# Fitting a minibinder to the helices of a mussel DUF1772 protein

The surface covered by the binder was built from helices, and it was mostly hydrophobic, with lysines along one edge. It belonged to a DUF1772 domain-containing protein from the freshwater mussel family Unionidae, and the sequence used may represent a single domain.

The target: MKSIALADALKLGAVGCTGLFAGNAMYINLVDIPSKINLDIKFLLASWKDAFHRAKKIQGSLVVLGAACGYGAYYFEVPSNKCKMYLIASTAFLSLWPYTILFMFPDIEKLCENDCLEKREESWIRDKIRAWNTKHMFRTVVSIASFGAFTFALWVHG

The starting binder, 66 residues long: DEAEELLEKAKRLLKKAKKLKKDGDKDGAGDTLAELTITLAALIWVDDDNDKEIFKIFVEAIATPA

Computed backbone of the complex, before any changes:
Amino acid sequence: MKSIALADALKLGAVGCTGLFAGNAMYINLVDIPSKINLDIKFLLASWKDAFHRAKKIQGSLVVLGAACGYGAYYFEVPSNKCKMYLIASTAFLSLWPYTILFMFPDIEKLCENDCLEKREESWIRDKIRAWNTKHMFRTVVSIASFGAFTFALWVHG
Amino acid sequence: DEAEELLEKAKRLLKKAKKLKKDGDKDGAGDTLAELTITLAALIWVDDDNDKEIFKIFVEAIATPA
Repeated sequence: MKSIALADALKLGAVGCTGLFAGNAMYINLVDIPSKINLDIKFLLASWKDAFHRAKKIQGSLVVLGAACGYGAYYFEVPSNKCKMYLIASTAFLSLWPYTILFMFPDIEKLCENDCLEKREESWIRDKIRAWNTKHMFRTVVSIASFGAFTFALWVHG
Repeated sequence: DEAEELLEKAKRLLKKAKKLKKDGDKDGAGDTLAELTITLAALIWVDDDNDKEIFKIFVEAIATPA
């Protein structure tokens, strides 16, 4: 019989998923976008679109898996040892999804249109990618906070 | 297509988990919710068009645990 309870394994999953999300998100904000924002617009837009679709798969999966792990860690813990921080951090991490739908998707949809280069000014496209990166910074900060909250809860409470 | 199949699977698993919870089978509901979670993650990987529906299913799933 494994000595690690299911709740304890799910706590580790929550830390792992939020840590991976936060690291990936930081790379996008601080490395990827700044390194390419001044490229010729054809290459910038193509690179941004490809990176966006790839990153969406990874980061979307991490939100689902990480939030499920955090809620599961709370749910499967014995009543005398439940820690609400797993619930709070899971909710903060999950909130990234409605945030993206409400505040980021309208501009994403415009940038991903097949005729974007034909109907949009170069400066408009570049400014929208900058704005997207700024909104993405909010996702980065929240994911770091969730990662820190899960890690703190695990270290202090167990 | 693969995306449509996974979405239908997710809907069936959500319905199954709700039934198992209503019937008092917490272990079965928990196992079904785990399979649903993996199915939703796979669906995000293959499908760009159903983000709102996937989110709705996930929110209902986390509201279901015993």

The binder met the target with its second and third helices. They lay across the target's Gly60, Val64, Leu65 and Ala68 and the neighboring Leu94, Trp97 and Pro98, reaching Lys56 and Phe105 at one end and Tyr71 and Tyr75 at the other.

All the structures and binding effects described here came from computer prediction, not from the laboratory. Each variant was made from the running best and compared with it, and every substitution was in the binder.

## 1. Phe58 to Tyr

We began on the third helix, with Phe58 to Tyr. The phenylalanine rested against the target's Val64, Ala67, Ala68 and Leu94.

The variant scored level with the starting design, which remained the running best. Tyrosine kept similar packing, reached the target's Trp97 and hydrogen-bonded to the target backbone at Val64 and Ala68. Burying a hydroxyl costs it its water, which may have canceled the gain.

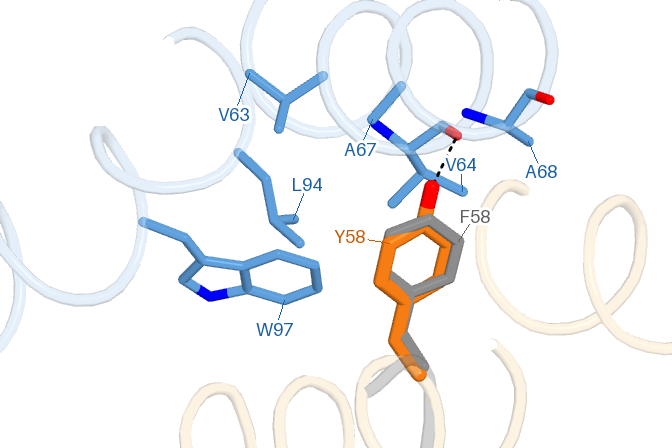
Phe58 to Tyr near the target's Val64, Ala68 and Leu94, with the old side chain gray, the new one orange and target residues blue. Here and below, any dashes link polar atoms that lie close in one sampled model; the text follows the consensus of the predictions, so the two can differ.

## 2. Ile44 to Leu, Phe55 to Val, Ala66 to Ile

Next came Ile44 to Leu, Phe55 to Val and Ala66 to Ile. Ile44 touched the target's Gly60, Val64 and Trp97, Phe55 covered its Leu94, Trp97 and Pro98, and the terminal Ala66 had no steady partner.

This scored below the running best, and the binder could not be placed reliably. Losing the ring at 55 was a plausible cause, though the substitutions could not be separated.

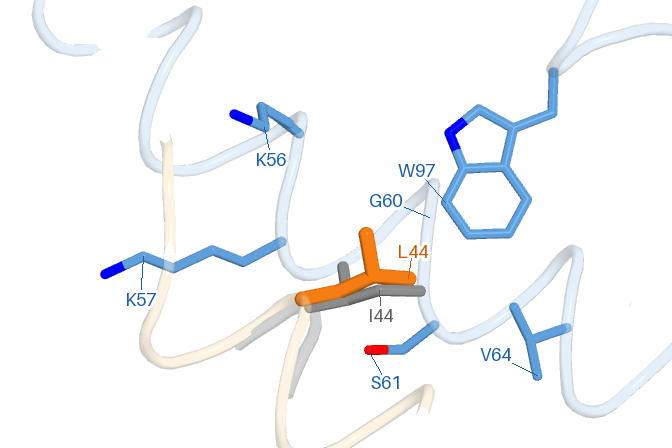
Ile44 to Leu beside the target's Gly60, Val64 and Trp97.

## 3. Ala41 to His, Lys52 to Arg

Ala41 to His altered a contact with the target's Leu65, and Lys52 to Arg altered one with its Ile101.

The pair scored about even with the running best and was not kept. Both contacts survived, and histidine added a hydrogen bond to the target's Ser61. Elsewhere, the binder's Ile44 reached the target's Lys57, while Pro65 left the target's Tyr75. Both positions apparently had room for a larger side chain.

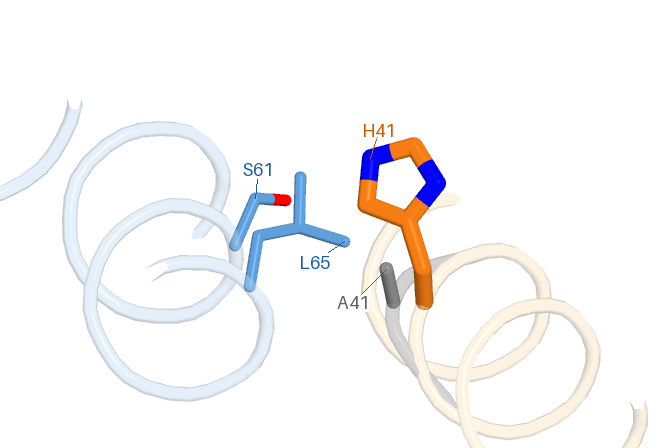
Ala41 to His next to the target's Ser61 and Leu65.

## 4. Ala41 to His, Phe55 to Leu, Phe58 to Val

Ala41 to His, again beside the target's Leu65, was joined by Phe55 to Leu and Phe58 to Val. Together, the two rings spanned the target's hydrophobic patch from Val64 to Trp97.

The variant scored below the running best, with no dependable binding position. Since histidine had been tolerated before, suspicion fell on the smaller side chains, which probably left that patch poorly filled.

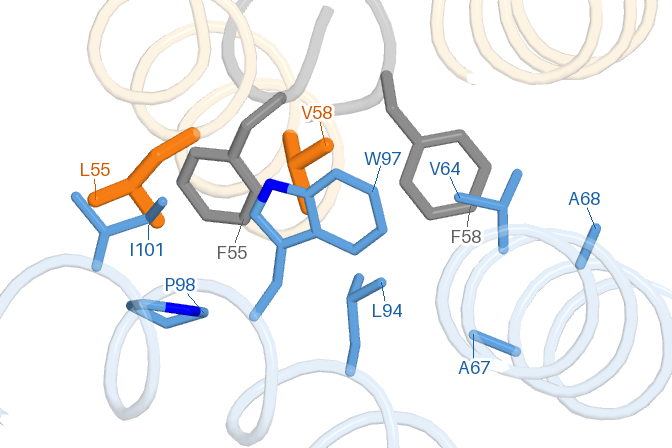
Phe55 to Leu and Phe58 to Val among the target's Val64, Leu94, Trp97 and Pro98.

## 5. Asp51 to Val

Asp51 to Val changed a residue that formed a salt bridge with the target's Lys56 and leaned on its Phe105.

It scored below the running best, and the modelled arrangement was uncertain. Valine offered the lysine no polar partner, which may explain the drop.

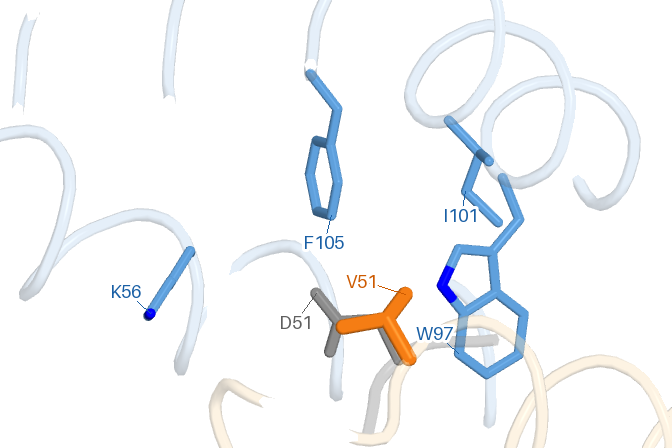
Asp51 to Val near the target's Lys56 and Phe105.

## 6. Ile44 to Val, Asp51 to Tyr

Here Ile44 to Val shortened the side chain facing the target's Gly60, Val64 and Trp97. Asp51 to Tyr replaced the partner of its Lys56 and Phe105.

This variant scored far above the running best and took its place. Val44 kept the target's Gly60 and Trp97 but let go of Val64. Tyr51 hydrogen-bonded to the target's Lys56, lay against Phe105 and made a backbone hydrogen bond with Trp97. Tyrosine plausibly suited a spot that was both polar and aromatic, but the credit belonged to the pair.

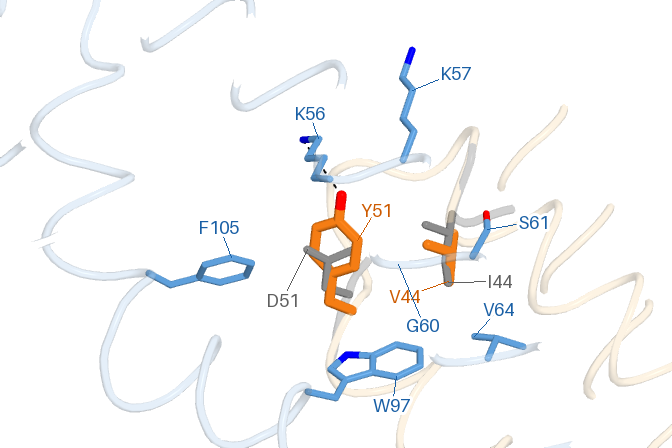
Ile44 to Val and Asp51 to Tyr with the target's Lys56, Gly60, Trp97 and Phe105.

## 7. Glu8 to Ala, Ile62 to Ala, Pro65 to Ala

With Val44 and Tyr51 in place, we came to Glu8 to Ala, Ile62 to Ala and Pro65 to Ala. Glu8, on the first helix, had no lasting target contact. Ile62 met the target's Tyr71, and Pro65 its Tyr75.

The result scored far below the running best, and no trustworthy complex emerged. Trimming the side chains that faced the tyrosines may have loosened this end of the interface, though no single substitution could be blamed.

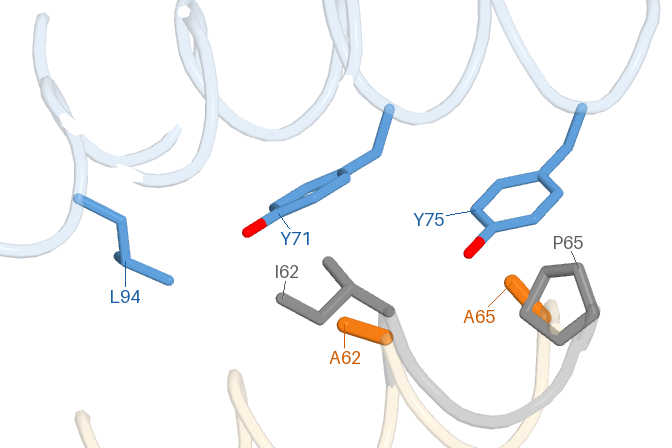
Ile62 to Ala and Pro65 to Ala opposite the target's Tyr71 and Tyr75.

## 8. Asp31 to Val, Leu40 to Ala

Asp31 to Val and Leu40 to Ala both fell on the second helix. Asp31 made no steady contact with the target, and Leu40 only grazed its Val64.

They scored far below the running best. The contacts were essentially unchanged and did not explain this. One possibility was that Leu40 helped hold the binder's own helices together.

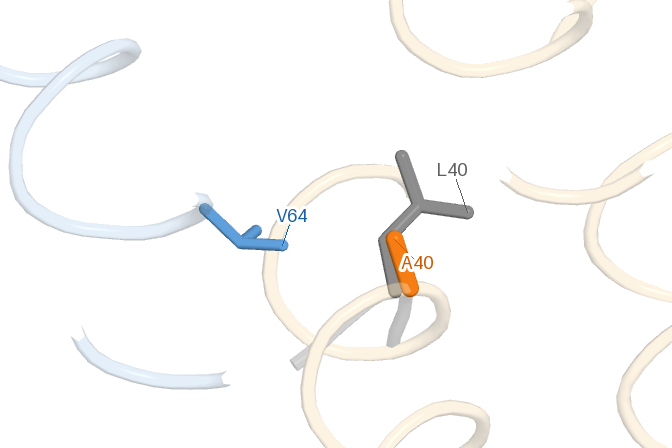
Leu40 to Ala near the target's Val64.

## 9. Asp31 to Asn, Asp48 to Glu, Phe58 to Tyr

This variant combined Asp31 to Asn, Asp48 to Glu and Phe58 to Tyr. Asp31 stood clear of the target, the loop residue Asp48 paired with its Lys56, and Phe58 sat among its Val64, Ala67, Ala68 and Leu94.

It scored below the running best. Glu48 preserved the salt bridge and Tyr58 again bonded to the target backbone, but the binder's Tyr51 lost its backbone hydrogen bond with the target's Trp97. A small shift in seating was possible, with no clear culprit.

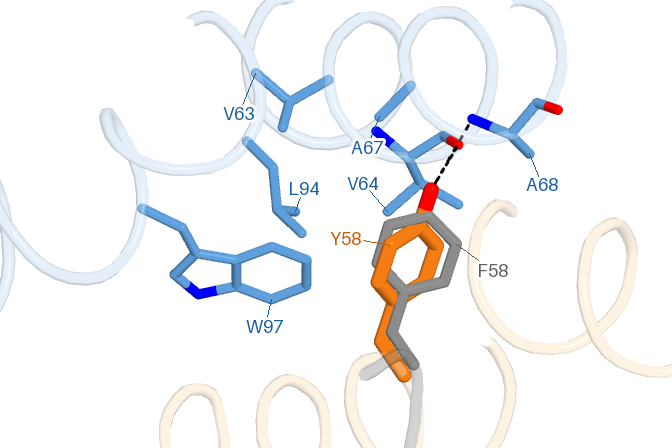
Phe58 to Tyr beside the target's Val64, Ala67, Ala68 and Leu94.

## 10. Ile62 to Val

Ile62 to Val removed one carbon from the side chain lying against the target's Tyr71.

That alone scored below the running best. Valine still reached the ring but presumably covered less of it, in keeping with the earlier variant that had alanine here.

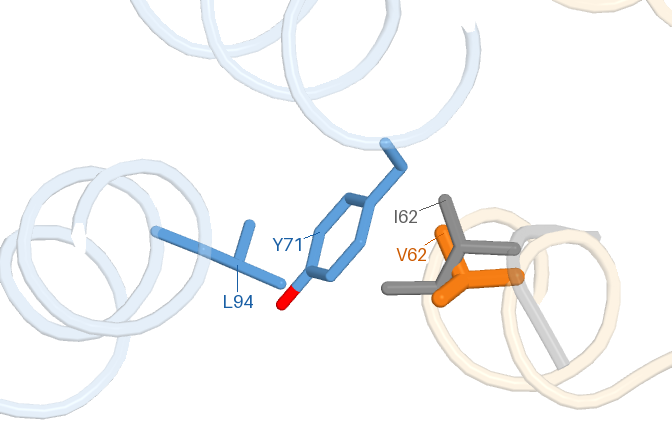
Ile62 to Val facing the target's Tyr71 and Leu94.

## 11. Tyr51 to Ile

Tyr51 to Ile replaced the residue that engaged the target's Lys56, Trp97 and Phe105.

The substitution scored far below the running best. Isoleucine touched only the target's Trp97, giving up the hydrogen bonds and Phe105. As with valine, a branched hydrocarbon seemed a poor match for a site bordered by a lysine.

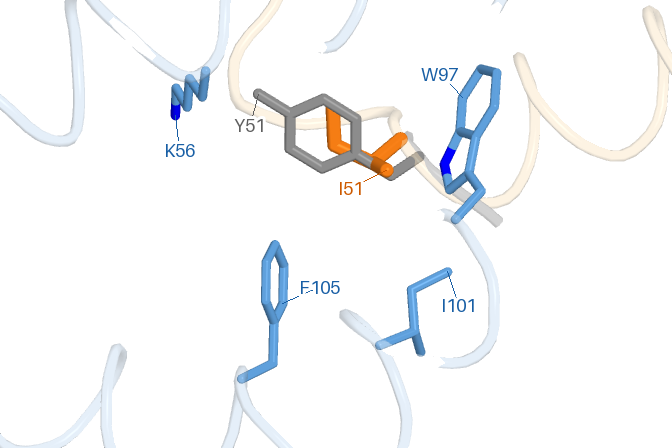
Tyr51 to Ile among the target's Lys56, Trp97 and Phe105.

## 12. Ala41 to Ser, Trp45 to Thr, Phe55 to Trp

Then came Ala41 to Ser, Trp45 to Thr and Phe55 to Trp. Ala41 touched the target's Leu65 and had a backbone hydrogen bond with its Ser61. Trp45 covered the target's Lys57 and Ile58, and Phe55 its Leu94, Trp97 and Pro98.

The combination scored far below the running best. Ser41 made only glancing contact, Thr45 lost the target's Ile58, and Trp55 lost its Leu94. The backbone bond from the binder's Tyr51 to the target's Trp97 also disappeared. Packing thinned in several places, and any of them could have mattered.

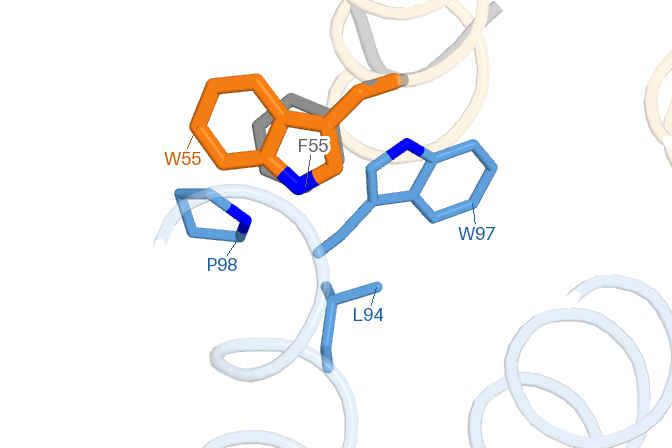
Phe55 to Trp against the target's Leu94, Trp97 and Pro98.

## 13. Ala41 to Phe, Trp45 to Gln, Tyr51 to Trp

Ala41 to Phe and Trp45 to Gln changed the residues facing the target's Ser61 and Leu65, and its Lys57 and Ile58, respectively. Tyr51 to Trp changed the one between its Lys56, Trp97 and Phe105.

These scored far below the running best. Phe41 stayed against the target's Ser61 and Leu65, while Gln45 traded its packing for a hydrogen bond to Ser61. Trp51 lay on the target's Gly60 and Trp97, abandoning Lys56 and Phe105, and the binder's Thr37 left the target's Ala68. Aromatic bulk alone did not appear to reproduce the tyrosine's role, although the other substitutions clouded the comparison.

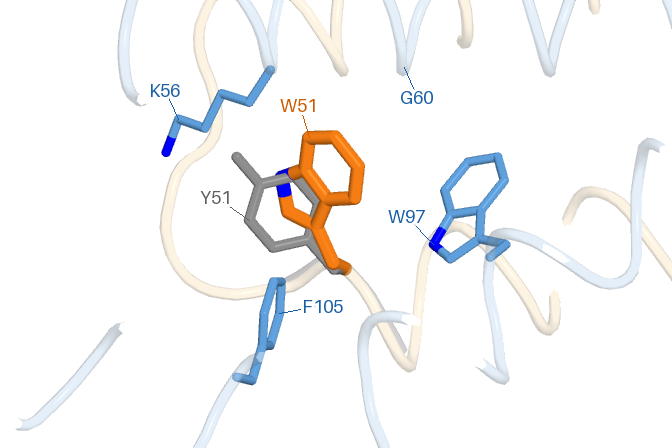
Tyr51 to Trp with the target's Lys56, Gly60, Trp97 and Phe105.

## 14. Gly30 to Arg

Gly30 to Arg sat early in the second helix, where the glycine just brushed the target's Phe76.

It scored above the running best and was carried forward. Arginine lay against the target's Leu6 and Phe76, and the binder's Ala66 now met the target's Tyr75. The long side chain likely extended the interface while leaving its charged tip near water. Replacing glycine may also have steadied the helix.

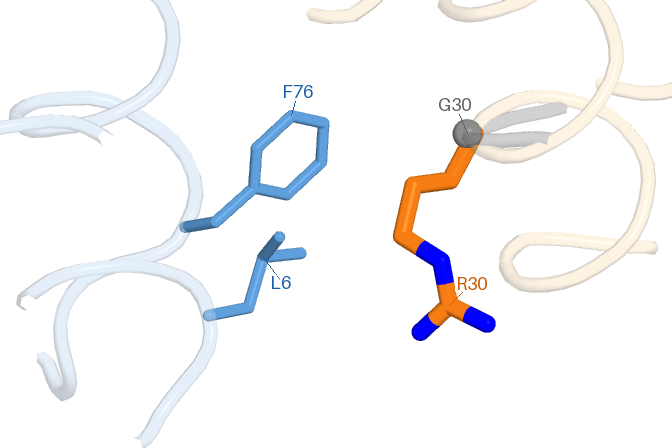
Gly30 to Arg near the target's Leu6 and Phe76.

## 15. Asp1 to Ser, Lys26 to Glu, Pro65 to Ala

The next substitutions were Asp1 to Ser, Lys26 to Glu and Pro65 to Ala. Of the original residues, only Pro65 touched the target consistently, at Tyr75.

The variant scored above the running best and succeeded it. Ser1 and Glu26 had no steady partners, and Ala65 only skimmed the target's Tyr75, so the contacts did not account for the gain. Proline was evidently dispensable in this setting, which pointed toward Ile62 as a likelier source of the drop in variant 7.

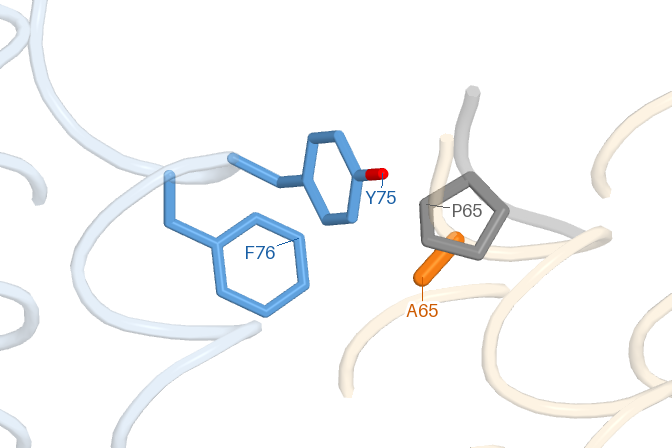
Pro65 to Ala beside the target's Tyr75 and Phe76.

## 16. Asp31 to Asn, Ile62 to Val

Asp31 to Asn, at a position without a steady partner, was now paired with Ile62 to Val, opposite the target's Tyr71.

Together they scored far below the running best. Val62 kept its contact, but the binder's Phe58 lost one it had by then acquired with the target's Trp97. This agreed with the earlier cost of shortening Ile62. Every variant that replaced Asp31 had also dropped, though that position was never tested alone.

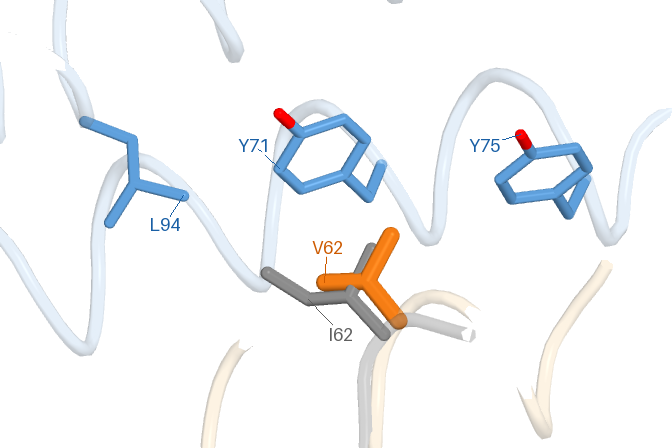
Ile62 to Val near the target's Tyr71, Tyr75 and Leu94.

## 17. Lys52 to Arg, Phe55 to Gly, Ala66 to Met

Lys52 to Arg, Phe55 to Gly and Ala66 to Met came together. Lys52 rested on the target's Ile101, Phe55 on its Leu94, Trp97 and Pro98, and Ala66 on its Tyr75.

This scored far below the running best. Arg52 held its contact, but Gly55 scarcely reached the target's Trp97, the binder's Phe58 lost that residue, and Met66 only grazed the target's Leu87. New hydrogen bonds from the binder's Lys21 and Glu26 to the target's Tyr75 did not compensate, nor did Tyr51 settling against the target's Trp97. The likeliest cause was glycine, which removed a central ring and tends to weaken helices.

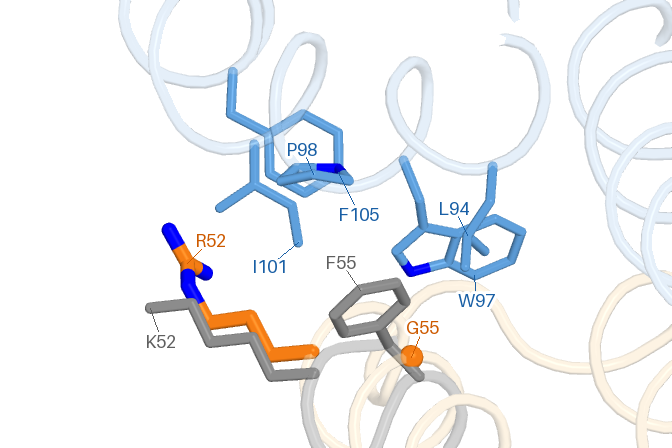
Phe55 to Gly and Lys52 to Arg with the target's Leu94, Trp97, Pro98 and Ile101.

## What the target asked of a binder

The overall best was variant 15, which scored far above the start and had a confidently predicted interface. It carried Asp1 to Ser, Lys26 to Glu, Gly30 to Arg, Ile44 to Val, Asp51 to Tyr and Pro65 to Ala.

Its sequence: SEAEELLEKAKRLLKKAKKLKKDGDEDGARDTLAELTITLAALVWVDDDNYKEIFKIFVEAIATAA

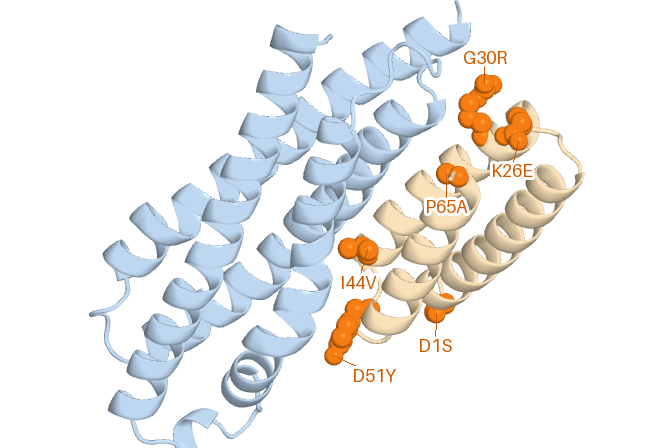
The final complex, with the target pale blue, the binder pale orange and side chains that differ from the start as orange spheres.

The predictions favored a hydrophobic center, with the binder's Phe55 and Phe58 over the target's Val64, Leu94, Trp97 and Pro98. Tyrosine was tolerated at 58 in the starting design, but every variant that replaced Phe55 dropped. Around this center they favored the binder's Val44 against the target's Gly60 and Trp97, Trp45 over the target's Lys57 and Ile58, and isoleucine at 62 against the target's Tyr71.

At one edge they favored tyrosine at 51, with the acidic Asp48 nearby to pair with the target's Lys56. In the final model that tyrosine lay on the target's Ile101 and Phe105 without its earlier hydrogen bonds, so its packing may have mattered as much as its hydroxyl. At the other edge they favored arginine at 30, reaching the target's Leu6 and Phe76.

The clearest things to avoid were valine or isoleucine at 51 and a shorter side chain at 62. Removing the rings at 45, 55 or 58, or altering Asp31 or Leu40, also looked unfavorable, though only in combined variants. Added hydrogen bonds did not by themselves improve predicted binding, and they appeared to be a poor trade for lost packing.